# Mutations in a minibinder against a DUF924 domain-containing protein

The starting design, a 67-residue minibinder, laid two helices against a largely helical, acid-rich surface of a DUF924 domain-containing protein from Pseudomonadota. All structures and binding effects described here were predicted by computation, not measured.

Target sequence: MIAEPEEIVRYWFEELSPKAWYGAPASVDAEITVRFGETYETLKDAVPPGCSTTLKACLAAILVLDQFPRNMFRGAPQAFATDAQALALSQRAIAEGLDMKLPPEKRCFVYIPFQHSEDLAVQRRSLELFTALGNPENLDFARRHEAIIARFGRFPHRNASLGRESTPEEEAFLKQPGSSF

Starting design: QRMTVPERVLELLQEIFAEADRARSPADREALRQLRREAARLGERGEYEEAERLIEEFLAEYRRRHA

A model of the two together, with the target as the first chain:
Amino acid sequence: MIAEPEEIVRYWFEELSPKAWYGAPASVDAEITVRFGETYETLKDAVPPGCSTTLKACLAAILVLDQFPRNMFRGAPQAFATDAQALALSQRAIAEGLDMKLPPEKRCFVYIPFQHSEDLAVQRRSLELFTALGNPENLDFARRHEAIIARFGRFPHRNASLGRESTPEEEAFLKQPGSSF
Amino acid sequence: QRMTVPERVLELLQEIFAEADRARSPADREALRQLRREAARLGERGEYEEAERLIEEFLAEYRRRHA
Repeated sequence: MIAEPEEIVRYWFEELSPKAWYGAPASVDAEITVRFGETYETLKDAVPPGCSTTLKACLAAILVLDQFPRNMFRGAPQAFATDAQALALSQRAIAEGLDMKLPPEKRCFVYIPFQHSEDLAVQRRSLELFTALGNPENLDFARRHEAIIARFGRFPHRNASLGRESTPEEEAFLKQPGSSF
Repeated sequence: QRMTVPERVLELLQEIFAEADRARSPADREALRQLRREAARLGERGEYEEAERLIEEFLAEYRRRHA
């Protein structure tokens, strides 16, 4: 019942339409939960994650810990619970040069865990990575994430899901377009 | 029934994950993970009504024991 890295990578990049990455329907959320829930639990419980020695295993683990929880736990705090684990894998993949073995369309998913961090230094690293990647749309999203963290030190759009009380400045921000992604 | 069953099953699976995260007993945590695995197998076969019933019956009993 643990999915192989190849199955996970094929699912994300070949079975899903790219549109689903930015606005998945409930049927995709359900499919990810049913099909990959055990794989998620296994990777979440690894200490450290069963450290992949292969490129594909590393990318798959990052997807399962960074992307899949946002489908599986939409609107709930669990959507963000494994972000730090995914970031640690991404940092290691970059330190070992594994990211540079991927084409840009896959490599961006190695970098997305940086943009999900509420740590400003990590957000600044995200800008460097997405600048080097060379996709203007990816960089625009990275800049928008960093700007929020530079201003508030956290993502106000997560406050409701995390049970965090918004400040008056965050409440005003949440009423504006572009306050979430 | 047919539009709400997949959404209801997803909600119930999310509840199992949440209960497993809160469980302090390893036995309770493993039982909840077994429930999730069985429900996921039913969901993969499109047996959403059976998955829903399985989860609801288990969680009702589980919560009575831990109330």

On binder helix 1, Leu10 and Leu13 rested against target Thr33, Phe17 lay among target Gly37, Tyr40, Glu41, Met72 and Phe73, and Asp21 paired with target Lys44. On helix 2, Arg29, Arg33, Arg36 and Arg37 faced an acidic patch formed by target Glu38, Glu41 and Asp45, while Ala40 and Glu44 met target Val34.

Each variant was made from the incumbent, the best design up to that point. Residues belong to the binder unless marked as the target's.

## 1. Arg41Val

Against the starting design, the Arg41Val variant lost on predicted affinity. Arg41, on helix 2, had no persistent contact with the target, and the variant could not be placed reliably, so contacts did not explain the loss. Valine's lower helix propensity may have contributed. Arg41 was retained.

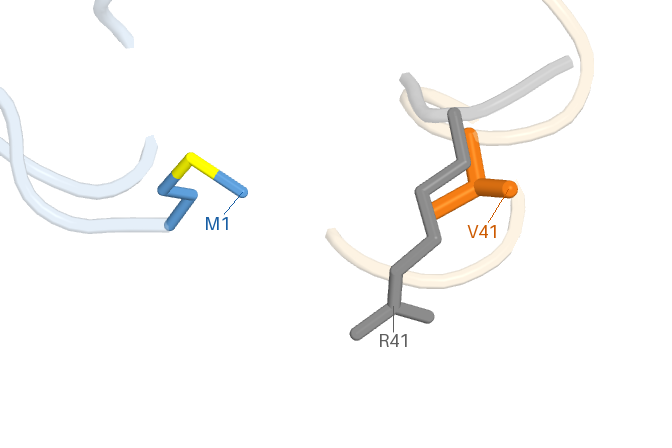
Arg41Val with target Met1, showing the old side chain in gray, the new one in orange and the target in blue. Dashes in these pictures mark polar contacts in a single prediction; the description keeps to bonds found in a majority of the models.

## 2. Gln1Arg + Gln14Arg

In the modelled complex, Gln1Arg + Gln14Arg bound far more favorably than the incumbent, and both mutations were carried forward. On helix 1, Gln14 had touched target Phe73 and hydrogen-bonded to the backbone of target Met72. Arg14 bonded to the backbones of target Asn71 and Met72 and formed a salt bridge with target Asp29. Position 1 made no lasting contact either way, so Arg14 was the likelier contributor, although it was not tested alone.

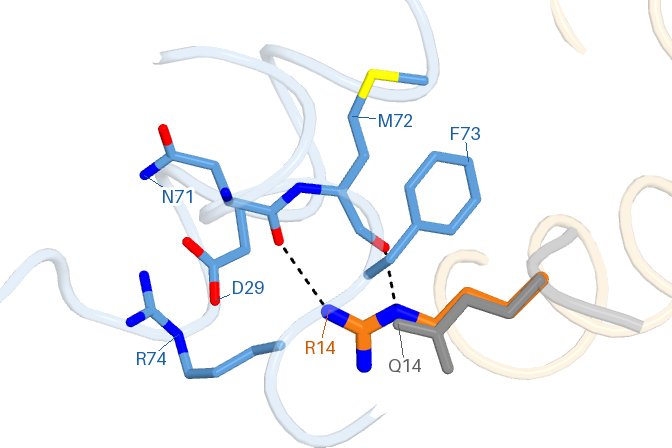
Gln14Arg with target Asp29, Asn71, Met72 and Phe73.

## 3. Leu10Val + Glu44Asp

In the presence of Leu10Val + Glu44Asp, predicted binding appeared greatly diminished. Leu10 had packed against target Asp29, Ala30 and Thr33, while Glu44 grazed target Val34. Both replacements were shorter and may have fallen out of reach, but no dependable binding geometry emerged to show this. Neither was kept.

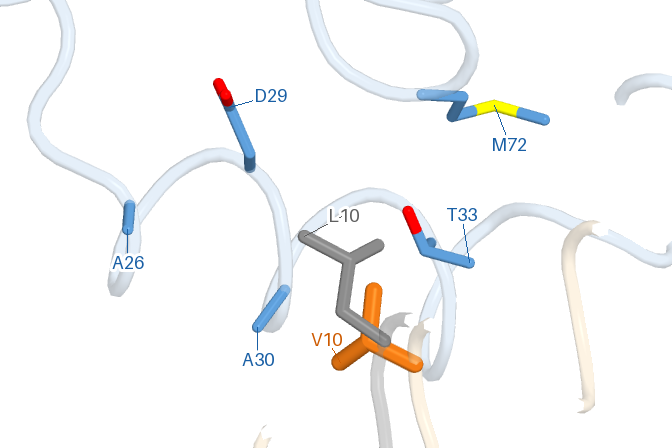
Leu10Val with target Asp29, Ala30 and Thr33.

## 4. Met3Arg + Leu10Phe

Carrying Met3Arg + Leu10Phe, the binder formed a far weaker predicted interaction than the incumbent did. Met3, in the N-terminal loop, had lain against target Val34 and Arg35. The variant's placement was uncertain: Arg3 might have been repelled by target Arg35, or Phe10 might have crowded the space that leucine filled. Both were discarded.

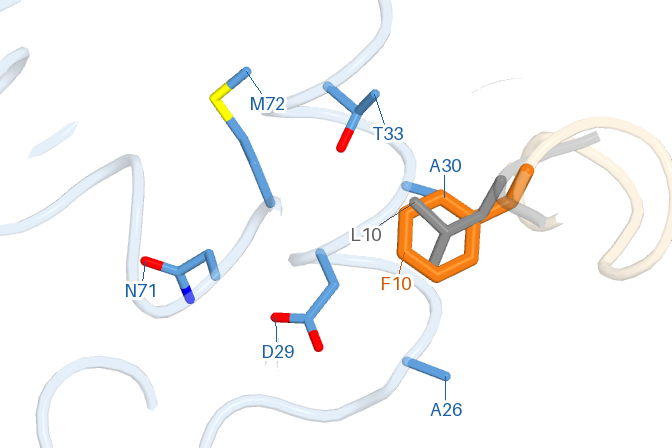
Leu10Phe with target Asp29, Ala30, Thr33 and Met72.

## 5. Thr4Asn + Ala20Arg

When introduced together, Thr4Asn + Ala20Arg improved predicted binding, and this variant became the incumbent. Loop position 4 had no stable target contact before or after. On helix 1, Ala20 had likewise made none, whereas Arg20 packed against target Glu41 and formed salt bridges with target Glu41 and Asp45, plausibly explaining the gain. Arg33 also acquired a salt bridge to target Glu38 and a hydrogen bond to target Thr42.

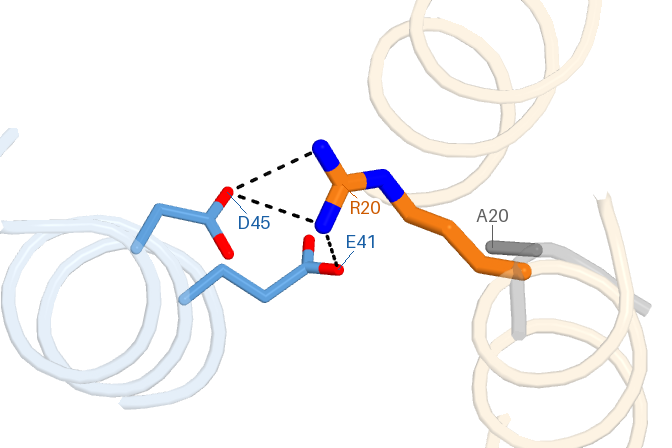
Ala20Arg with target Glu41 and Asp45.

## 6. Arg20Met

With Arg20Met present, the binder's hold was predicted to loosen. Methionine preserved the packing against target Glu41 but gave up both salt bridges, and Arg33 lost its hydrogen bond to target Thr42. This suggested that position 20 benefited from positive charge beyond side-chain length alone. Arg20 stayed.

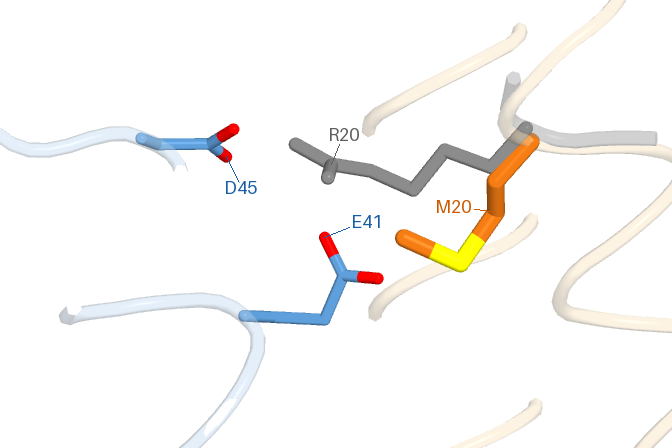
Arg20Met with target Glu41 and Asp45.

## 7. Asp21Gln + Arg33His

Against the incumbent, Asp21Gln + Arg33His lost heavily on predicted affinity. Asp21 had formed a salt bridge with target Lys44, and Arg33 with target Glu38 and Asp45. Largely neutral replacements would be expected to forfeit these pairings, but the complex was not modelled with confidence, and the two effects could not be separated here. The incumbent stood.

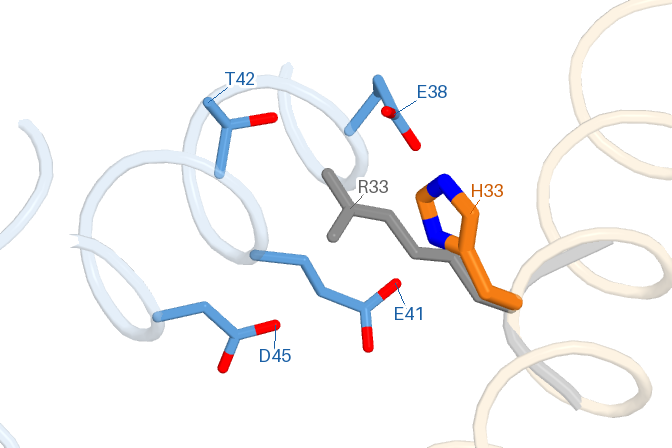
Arg33His, overlaid on the earlier design's pose, with target Glu38, Glu41, Thr42 and Asp45.

## 8. Gly43Val

In the computed complex, the Gly43Val variant bound more favorably than the incumbent and replaced it. Gly43, on helix 2, had only brushed target Val34. Valine packed against it, as neighboring Glu44 now did too. The added nonpolar contact probably outweighed the packing lost elsewhere, between Met3 and target Arg35, Val5 and target Val34, and Leu10 and target Asp29.

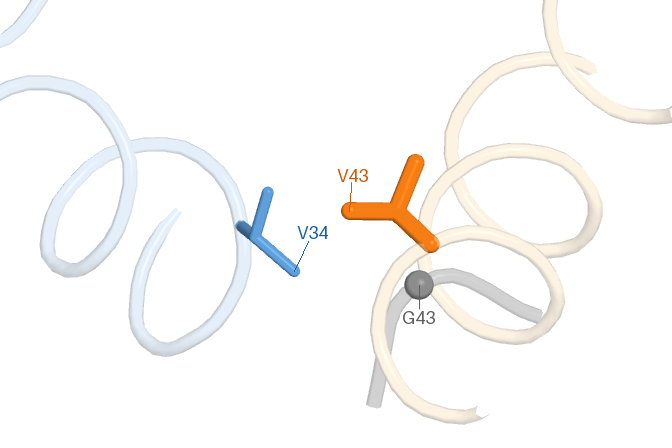
Gly43Val with target Val34.

## 9. Arg36Glu

In the presence of Arg36Glu, modelled binding appeared sharply reduced. Arg36, on helix 2, had lain against target Glu38 and Glu41 and formed salt bridges with both. The variant had no well-defined position on the target, but a carboxylate facing those two acids would presumably turn attraction into repulsion. Arg36 was retained.

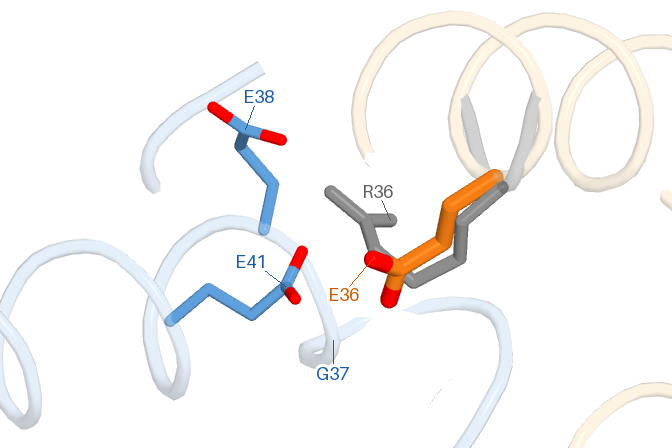
Arg36Glu, overlaid on the earlier design's pose, with target Gly37, Glu38 and Glu41.

## 10. Phe17Pro

Carrying Phe17Pro, the binder made a far weaker predicted interaction than the incumbent did. The aromatic ring had spanned target Gly37, Tyr40, Glu41, Met72 and Phe73, whereas proline reached only target Glu41. Asp21 also came close to that like-charged residue. Besides vacating a largely nonpolar site, proline may have distorted helix 1, since it lacks a backbone amide hydrogen. Phe17 was kept.

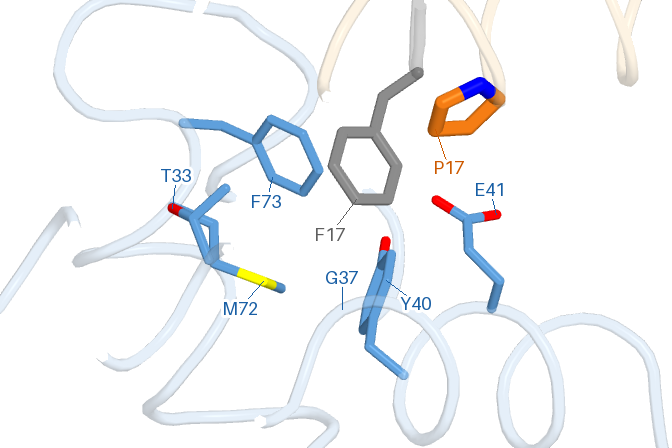
Phe17Pro with target Gly37, Tyr40, Glu41, Met72 and Phe73.

## 11. Asp21Ser + Arg33Phe

When introduced into the incumbent, Asp21Ser + Arg33Phe impaired predicted binding. Ser21 made only glancing contact with target Lys44, in place of a salt bridge. Phe33 lay against target Glu38 and Glu41 but could not reproduce arginine's salt bridges or its hydrogen bond to target Thr42. Either loss could have mattered, and neither mutation was adopted.

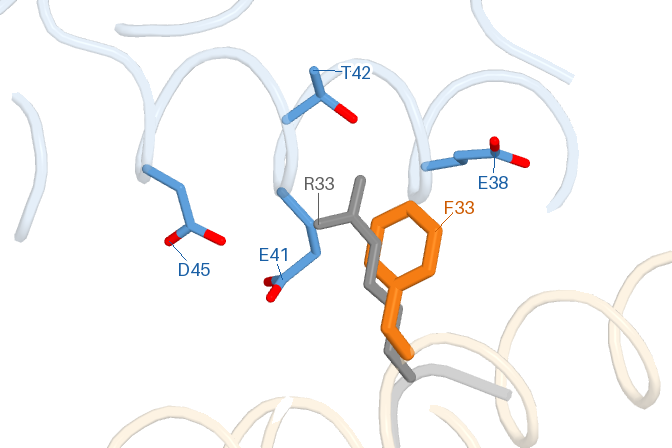
Arg33Phe with target Glu38, Glu41, Thr42 and Asp45.

## 12. Arg33Leu

With Arg33Leu in place, the binder's hold was predicted to loosen greatly. Leucine touched only target Glu38 and made none of arginine's polar interactions. The disturbance extended to helix 1: Leu13 lost target Thr33, Phe17 lost target Gly37 and Tyr40, and Asp21 approached the like charges of target Glu41 and Asp45. Arg33, which was retained, thus seemed to help position the whole binder.

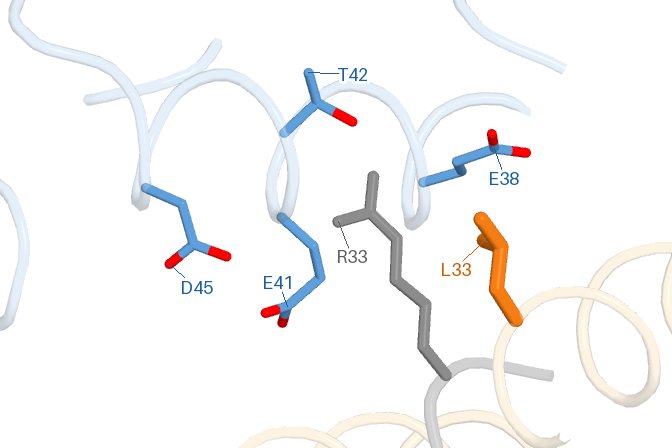
Arg33Leu with target Glu38, Glu41, Thr42 and Asp45.

## 13. Arg33His

Against the incumbent, Arg33His alone lost by a wide margin on predicted affinity. Histidine hydrogen-bonded to target Glu41 but lacked arginine's links to target Glu38, Thr42 and Asp45. Shorter and mostly uncharged, it apparently could not span the acidic patch, and it produced a large loss even with Asp21 intact. The mutation was dropped.

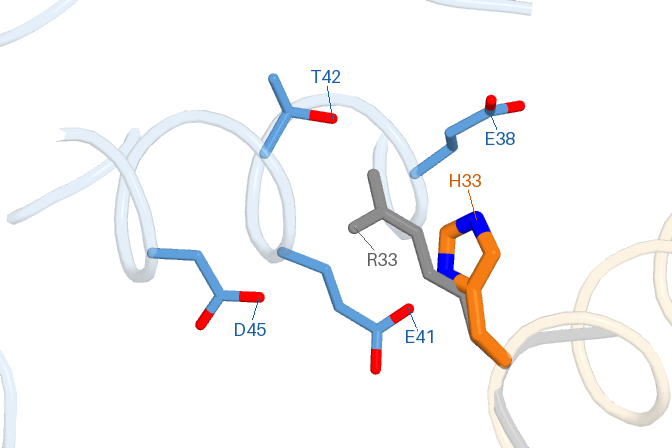
Arg33His with target Glu38, Glu41, Thr42 and Asp45.

## 14. Leu10Val + Arg14Asn

In the modelled complex, Leu10Val + Arg14Asn bound less favorably than the incumbent. Val10 kept target Ala30 but lost target Thr33. In this incumbent, Arg14 held only its hydrogen bond to the backbone of target Met72, which Asn14 preserved while also touching target Phe73. Farther away, Arg33 lost its salt bridge to target Asp45. Reduced packing at position 10 may have contributed, but neither mutation was isolated, and neither was kept.

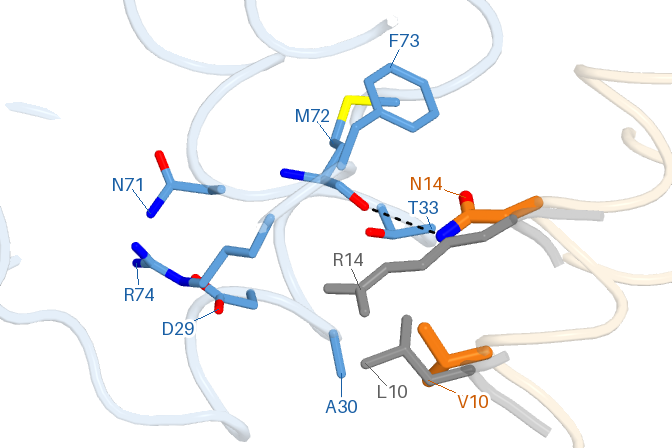
Leu10Val + Arg14Asn with target Ala30, Thr33, Met72 and Phe73.

## 15. Leu10Asp + Phe17Arg

In the presence of Leu10Asp + Phe17Arg, predicted binding appeared severely diminished. Both mutations put charges at nonpolar packing positions on helix 1, and no trustworthy arrangement of the complex was obtained. Asp10 may have been repelled by target Asp29, while Arg17 may have been costly to bury beside target Met72 and Phe73. The incumbent was unchanged.

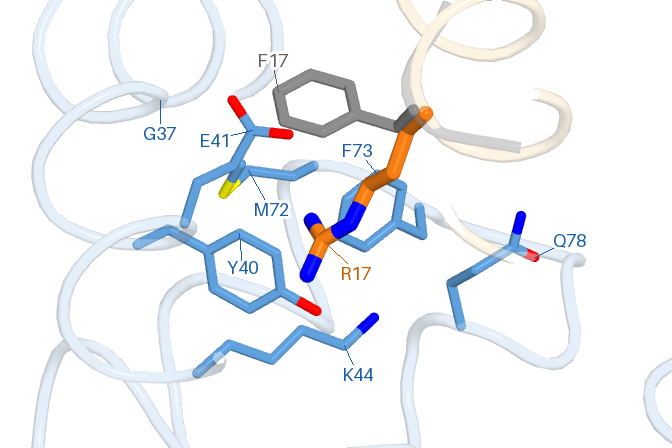
Phe17Arg, overlaid on the earlier design's pose, with target Tyr40, Glu41, Met72 and Phe73.

## The best design and what the target favored

The best design was variant 8, carrying Gln1Arg + Thr4Asn + Gln14Arg + Ala20Arg + Gly43Val. Its predicted binding was far better than that of the start, and its interface was modelled with confidence.

Final design: RRMNVPERVLELLREIFAERDRARSPADREALRQLRREAARLVERGEYEEAERLIEEFLAEYRRRHA

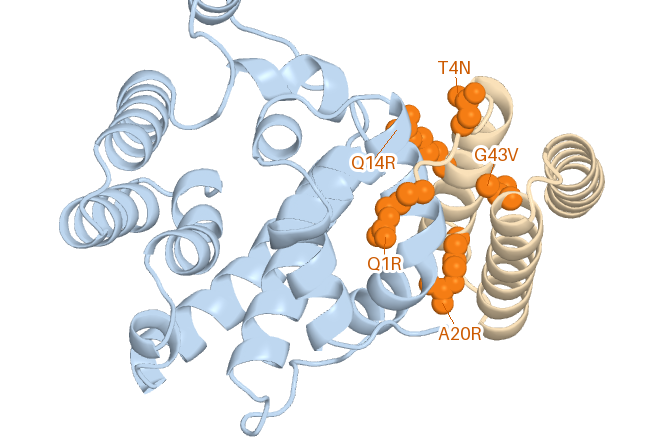
The final complex, with the target in pale blue, the binder in pale orange and side chains that differ from the start as orange spheres.

The predictions favored long, positively charged side chains facing target Glu38, Glu41 and Asp45. Arginine outperformed every alternative tried at positions 20, 33 and 36, and Arg29 and Arg37 supplied further salt bridges. Arg14, at the target Met72 backbone, and Asp21, opposite target Lys44, also belonged to the favored design, although these positions were varied only in pairs.

For packing, the predictions favored an aromatic ring at position 17, leucine at position 10 alongside Leu13 on target Thr33, and a small hydrophobic side chain, valine, at position 43 against target Val34. They argued against neutral or acidic replacements for the arginines at 20, 33 and 36, proline at 17 and valine at 41. On the weaker evidence of paired mutations, they also disfavored resizing Leu10 or placing charges at positions 10 and 17.